# Nanobody designs against an HTH lysR-type domain-containing protein

The target, an HTH lysR-type domain-containing protein from Alphaproteobacteria: MQIRHLSFFVTLAQEKHFGRAARACGVSQPTLSSAIQKLEKDLDAQLIERGQSFRGLTTDGIKVLAWGKRILDNYDLLRADLRVTCSDRKVRQRSGIQSGPLSQDHVKSPEL

The starting nanobody, numbered sequentially along its chain: EVQLVESGGGLVQAGGSLRLSCVASGIRRYLGWMAWYRQPPGNERDWVATIQDGKINYADSVKGRFTVSRDNAKNTLYLQMNSLEPEDTATYYCWDIIRHIWGQGTLVTVSS

Nothing here comes from an experiment: the structures and all effects on binding are computed predictions.

## Design 1: R28→S, R29→G

What happens when the nanobody's CDR1 gives up two arginines?

Prediction: The effect is about neutral, so the starting design remains the running best. Both arginines only graze the target, as do their replacements. Binder Y30 and L31 lose backbone hydrogen bonds to target D76, while binder D53 gains a hydrogen bond to target Y75.

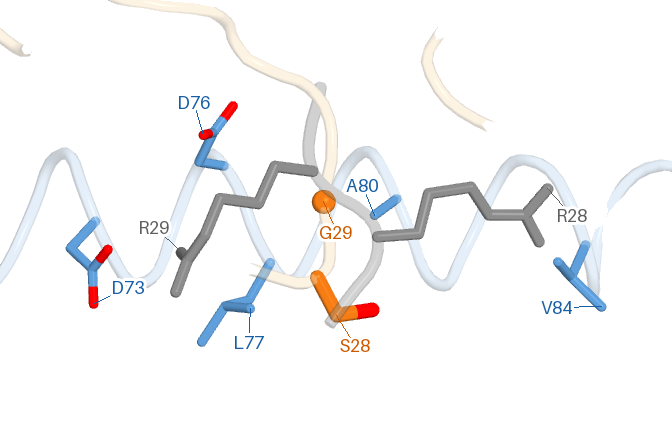
R28→S and R29→G near target L77 and A80, with old side chains gray, new ones orange and target residues blue. Dashes in these pictures mark polar contacts in a single prediction; the text counts only contacts that most of the models share.

## Design 2: L31→K, K55→I, I98→M, H100→V

How do edits across all three CDRs fare?

Prediction: The effect is strongly negative. L31's backbone had bonded to target D76 and I98 had rested on target L72, while K55 and H100 made little or no contact. The variant cannot be placed reliably, leaving the cause unclear.

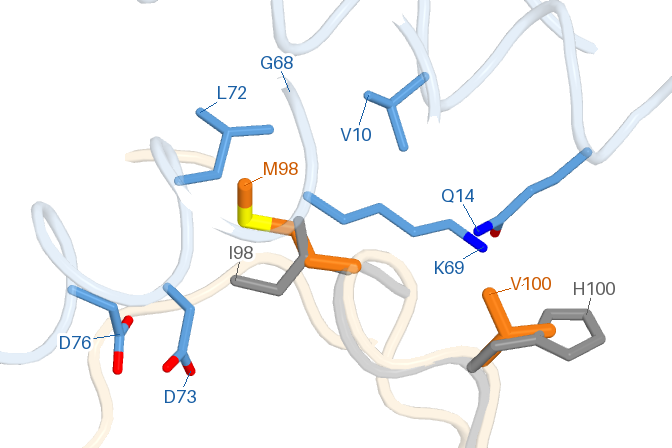
I98→M and H100→V, overlaid on the earlier pose, near target Q14, K69 and L72.

## Design 3: L31→E, N57→D

What do two added acids do?

Prediction: They have a large negative effect. L31 had bonded to target D76, and N57 had touched target G26. Repulsion from D76 is conceivable, but there is no dependable pose to check.

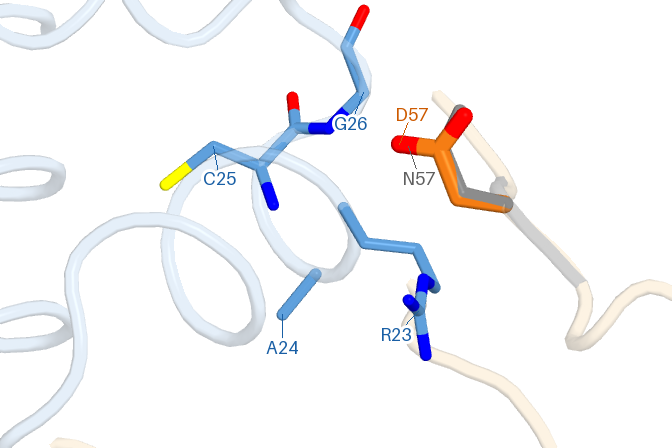
N57→D, overlaid on the earlier pose, near target C25 and G26.

## Design 4: R28→W, I98→V

What if CDR1 gains a ring and CDR3 loses a carbon?

Prediction: The result is negative. W28 merely brushes target L77, while V98 keeps target L72 and adds K69. CDR1 loses the same backbone bonds as in the neutral design 1, so contacts alone do not explain the decline.

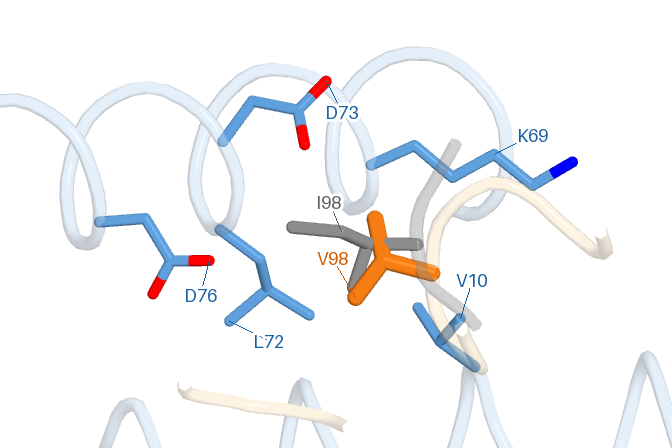
I98→V beside target K69 and L72.

## Design 5: N57→L, H100→Y

How do leucine in CDR2 and tyrosine in CDR3 compare?

Prediction: Their effect is negative. L57 still touches target G26. Y100 reaches further than histidine, hydrogen bonding to the backbone of target V10 and Q14, but binder Q52 loses target C25. More contacts need not mean a better design.

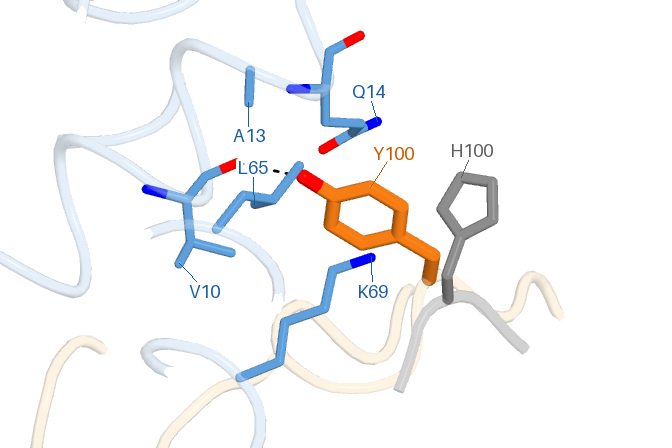
H100→Y near target V10, Q14 and K69.

## Design 6: W33→N, I98→L

What follows from a small polar residue at 33 and leucine at 98?

Prediction: A sharply negative effect follows. W33 had covered target I3, S7, L72, Y75 and D76, whereas N33 only hydrogen bonds to D76. L98 retains target L72, but the pose moves. Losing the ring's broad nonpolar surface is a plausible cause.

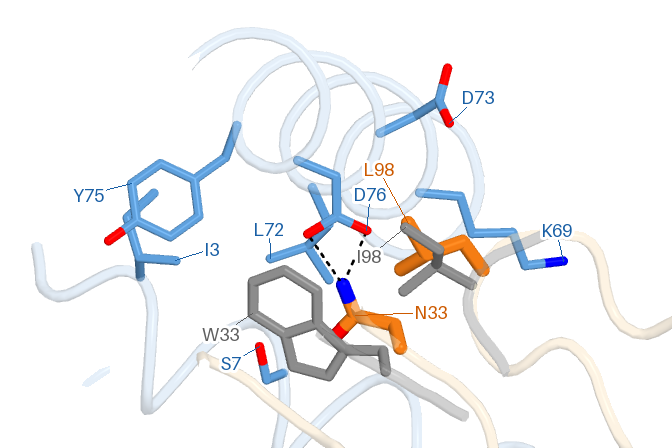
W33→N and I98→L near target I3, L72, Y75 and D76.

## Design 7: W95→I, I97→H

How does CDR3 respond to these two edits?

Prediction: There is essentially no change. I95 gives up tryptophan's contact with target Q14, but H97 lies against Q14 and preserves the backbone bond to it, perhaps compensating.

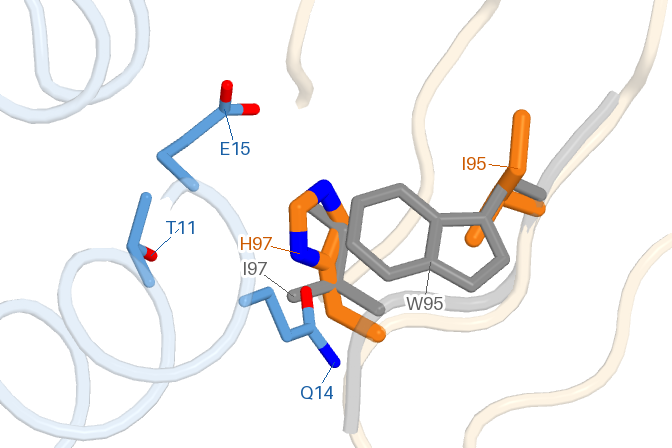
W95→I and I97→H near target T11, Q14 and E15.

## Design 8: Y30→R, I97→V

What about arginine in CDR1 with valine in CDR3?

Prediction: The effect is heavily negative. Y30 had rested on target D76, R79 and A80 and hydrogen bonded to R79; R30 hardly reaches the target. V97 loses the backbone bond to target Q14. The pose shifts and CDR1's backbone lets go of D76, suggesting lost anchorage.

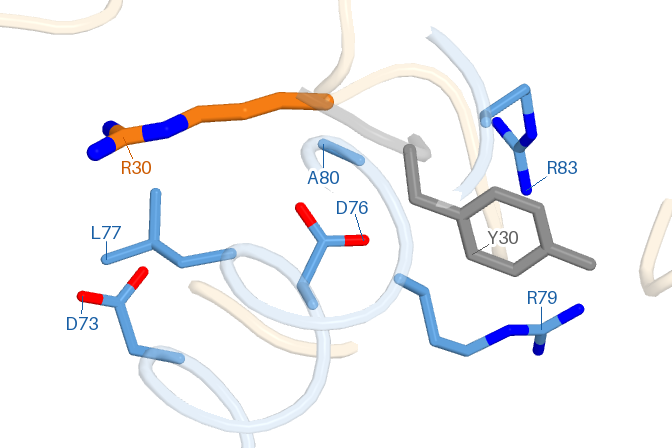
Y30→R near target D76, R79 and A80.

## Design 9: R29→L, I98→V

How does V98 fare with a different partner?

Prediction: The effect is negative. L29 stays peripheral like the arginine, V98 touches target K69 and L72, and binder I27 loses target L77. Two declines with V98 hint that isoleucine fits better, though neither isolates it.

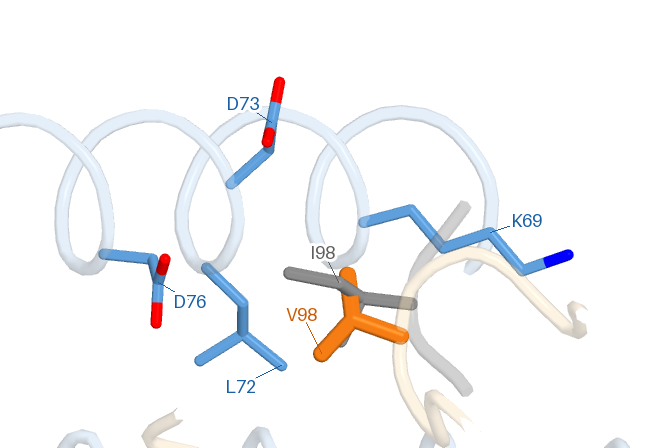
I98→V near target K69, L72 and D73.

## Design 10: L31→F, G32→S

What do larger side chains do in mid-CDR1?

Prediction: They come out about neutral. Both positions keep their backbone bonds to target D76, and serine's hydroxyl adds another. Binder Y30 loses its backbone bond to D76 and W33 its packing there, which may offset the gain.

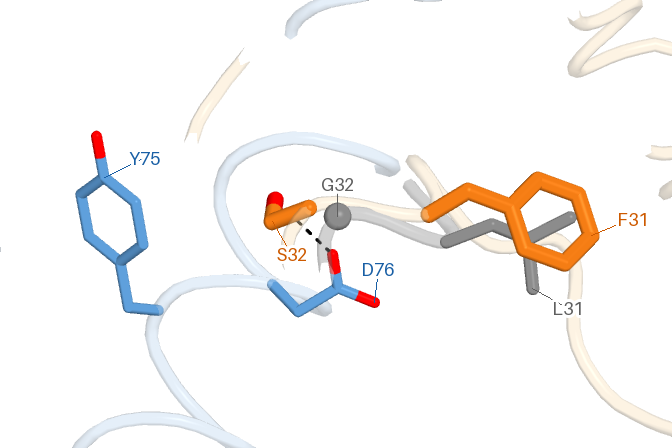
L31→F and G32→S beside target Y75 and D76.

## Design 11: L31→R, Q52→W, D53→E, I97→Y

What happens when four contacting residues grow?

Prediction: The effect is strongly negative, and no trustworthy pose emerges. The originals had bonded to target D76, T11, R79 and Q14, respectively. Crowding is possible, but no single edit can be blamed.

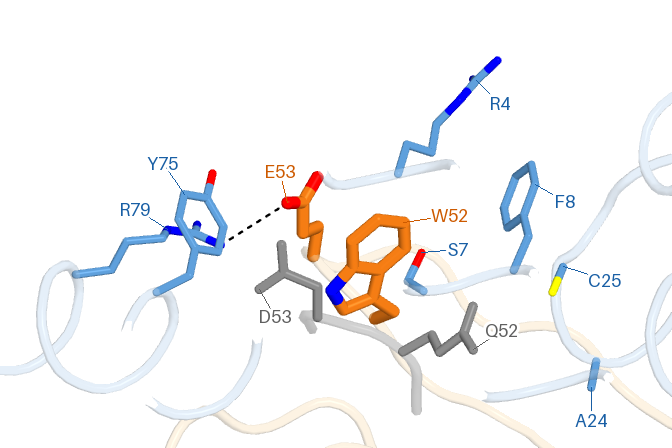
Q52→W and D53→E near target F8, C25 and R79.

## Design 12: R28→T, Q52→M

How do threonine in CDR1 and methionine in CDR2 fare?

Prediction: The effect is positive, and both edits enter the running best. T28 remains peripheral. Q52 had hydrogen bonded to target T11 and touched C25; M52 lies against both and reaches target F8. A flexible nonpolar chain probably suits this patch, since the changes elsewhere match the neutral design 1.

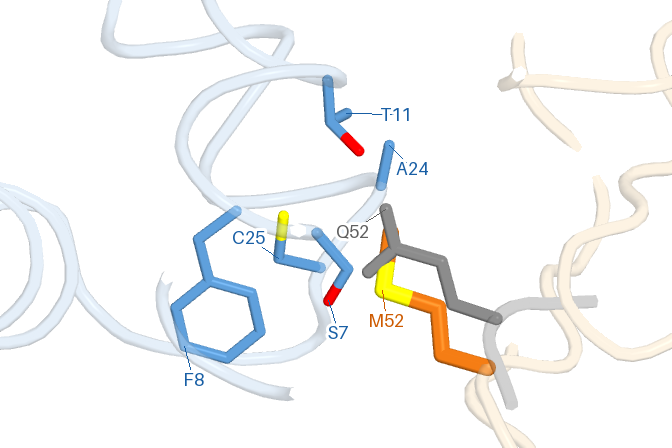
Q52→M among target F8, T11 and C25.

## Design 13: R29→G, G32→S, D53→Q, G54→D

What if CDR2's acid moves one place along while CDR1 changes too?

Prediction: Together the edits have a positive effect, and all join the running best. D54, replacing a glycine with no stable contact, takes over the salt bridge to target R79, while Q53 keeps the hydrogen bond to target Y75. S32 touches Y75 and bonds to target D76, and G29 stays marginal. Dividing the work between 53 and 54 may help.

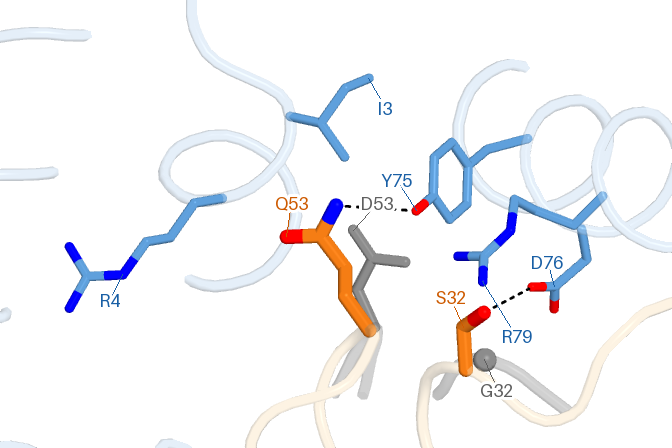
D53→Q and G32→S near target Y75, D76 and R79.

## Design 14: Y30→D, Q53→F

What comes of removing a ring at 30 and adding one at 53?

Prediction: The outcome is negative. D30 forms a salt bridge with target R83 but gives up tyrosine's contacts with R79. F53 trades the hydrogen bond to target Y75 for packing on target I3, which binder W33 loses. The new contacts apparently do not repay the old.

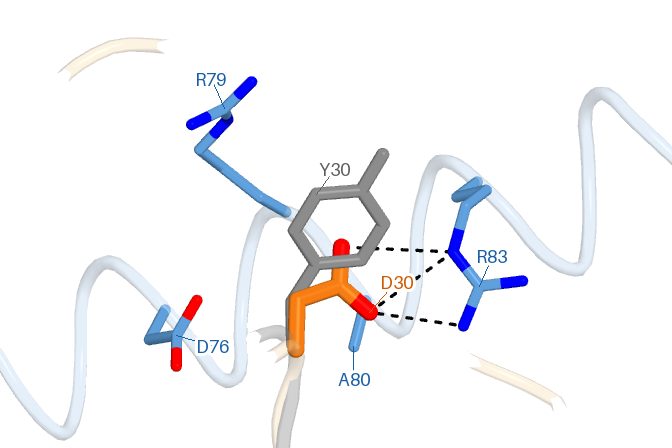
Y30→D near target R79 and R83, with the old binder overlaid on the new pose.

## Design 15: W33→Y, I98→M

How do tyrosine at 33 and methionine at 98 perform?

Prediction: Their effect is very negative. Y33 keeps target S7 and L72 but loses I3 and Y75, and binder Q53 stops bonding to Y75. M98 retains target L72 and D73 and adds a backbone bond to Q14. Tyrosine's hydroxyl may sit poorly in this largely nonpolar patch.

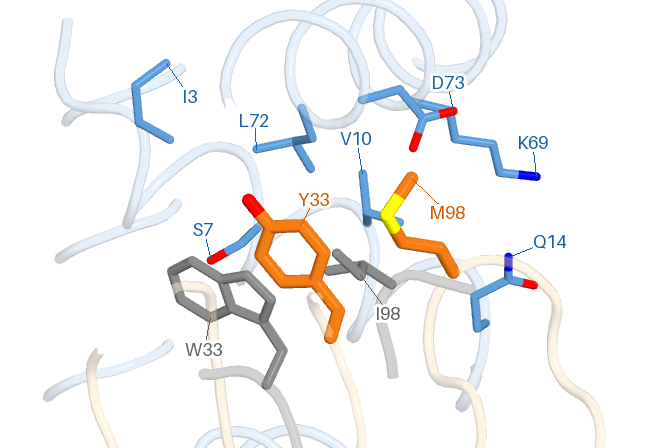
W33→Y and I98→M near target I3, S7 and L72.

## Design 16: S32→Q, D54→E, I97→T, H100→L

What if two polar contacts lengthen and CDR3 changes alongside?

Prediction: A large negative effect results. The originals had engaged target D76, R79, T11 and Q14, respectively. With no reliable pose, the cause stays open.

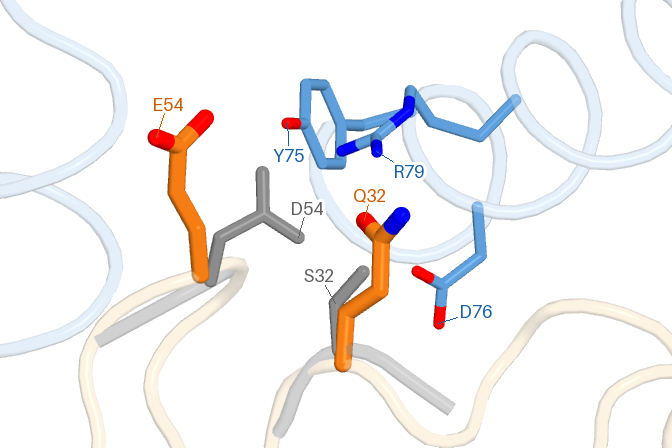
S32→Q and D54→E, overlaid on the earlier pose, near target Y75, D76 and R79.

## Design 17: W33→Y, M52→Q

How does Y33 fare with glutamine restored at 52?

Prediction: The effect is strongly negative. Y33 again loses target I3 and Y75. Q52 swaps methionine's packing on target F8, T11 and C25 for a hydrogen bond to S7, and binder R99 loses its salt bridge to target D76. Both edits appear to cost nonpolar contact.

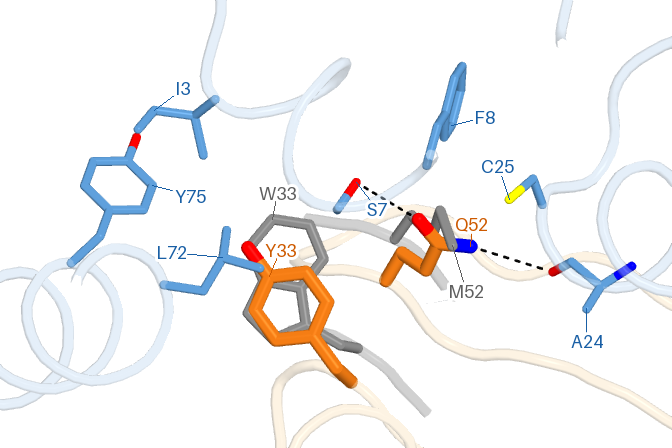
W33→Y and M52→Q near target I3, S7, F8 and Y75.

## Design 18: T50→N, I98→L

What do two chemically modest edits do?

Prediction: Their effect is steeply negative. N50 keeps the hydrogen bond to target A24's backbone but loses threonine's packing there. L98 touches target L72 and D73 as before, yet neighboring binder R99 loses target D76. Side-chain shape may matter at either site.

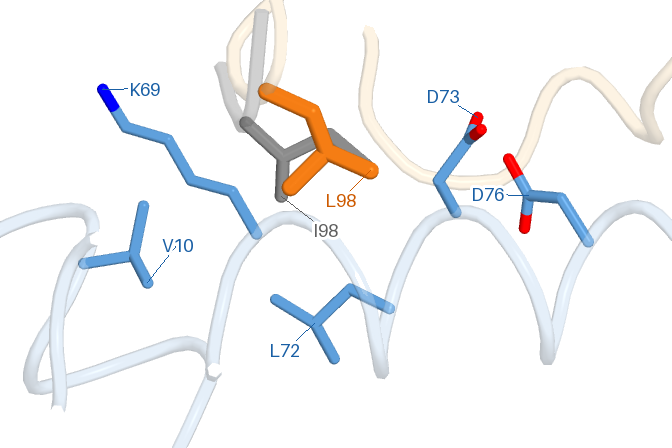
I98→L beside target L72, D73 and D76.

## Design 19: T28→S, W33→F

What about serine at 28 and phenylalanine at 33?

Prediction: The effect is positive, and both edits are kept. S28 stays peripheral, while F33 holds target I3, S7, L72 and Y75 as tryptophan did. Binder Y30 and L31 regain their backbone bonds to target D76, though binder Y37 loses its bond to target E15. A compact ring without a hydroxyl may let CDR1 settle closer.

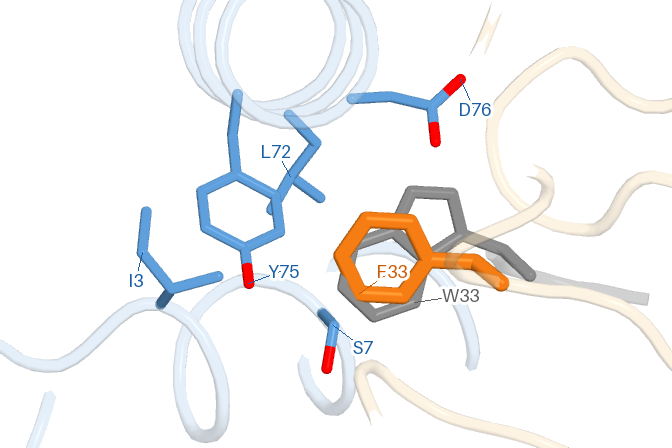
W33→F among target I3, S7, L72 and Y75.

## What this target wants

Design 19 is the best overall, with a confidently modelled interface and a large predicted gain over the start. It carries R28→S, R29→G, G32→S, W33→F, Q52→M, D53→Q and G54→D: EVQLVESGGGLVQAGGSLRLSCVASGISGYLSFMAWYRQPPGNERDWVATIMQDKINYADSVKGRFTVSRDNAKNTLYLQMNSLEPEDTATYYCWDIIRHIWGQGTLVTVSS

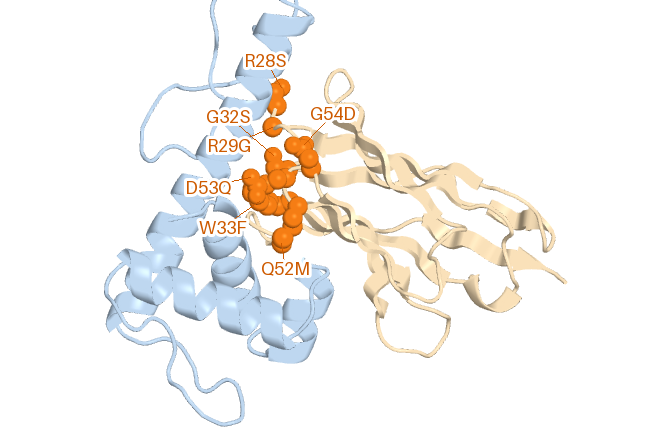
The final complex, with the target pale blue, the binder pale orange and side chains that differ from the start as orange spheres.

The predictions favor a nonpolar core: phenylalanine at binder 33 against target I3, S7, L72 and Y75, methionine at 52 against target F8 and C25, and isoleucine at 98 against target L72. Around it, they favor CDR1's backbone, S32 and CDR3's R99 meeting target D76, binder Y30 and D54 holding target R79, and binder Q53 bonding to target Y75. Binder T50 holds target A24, and CDR3's backbone holds target Q14. Binder positions 28 and 29 can be small.

Designs fare worse with a charge at binder 31, asparagine or tyrosine at 33, or any tested replacement of Y30 or I98. Every design combines edits, so these preferences remain inferences.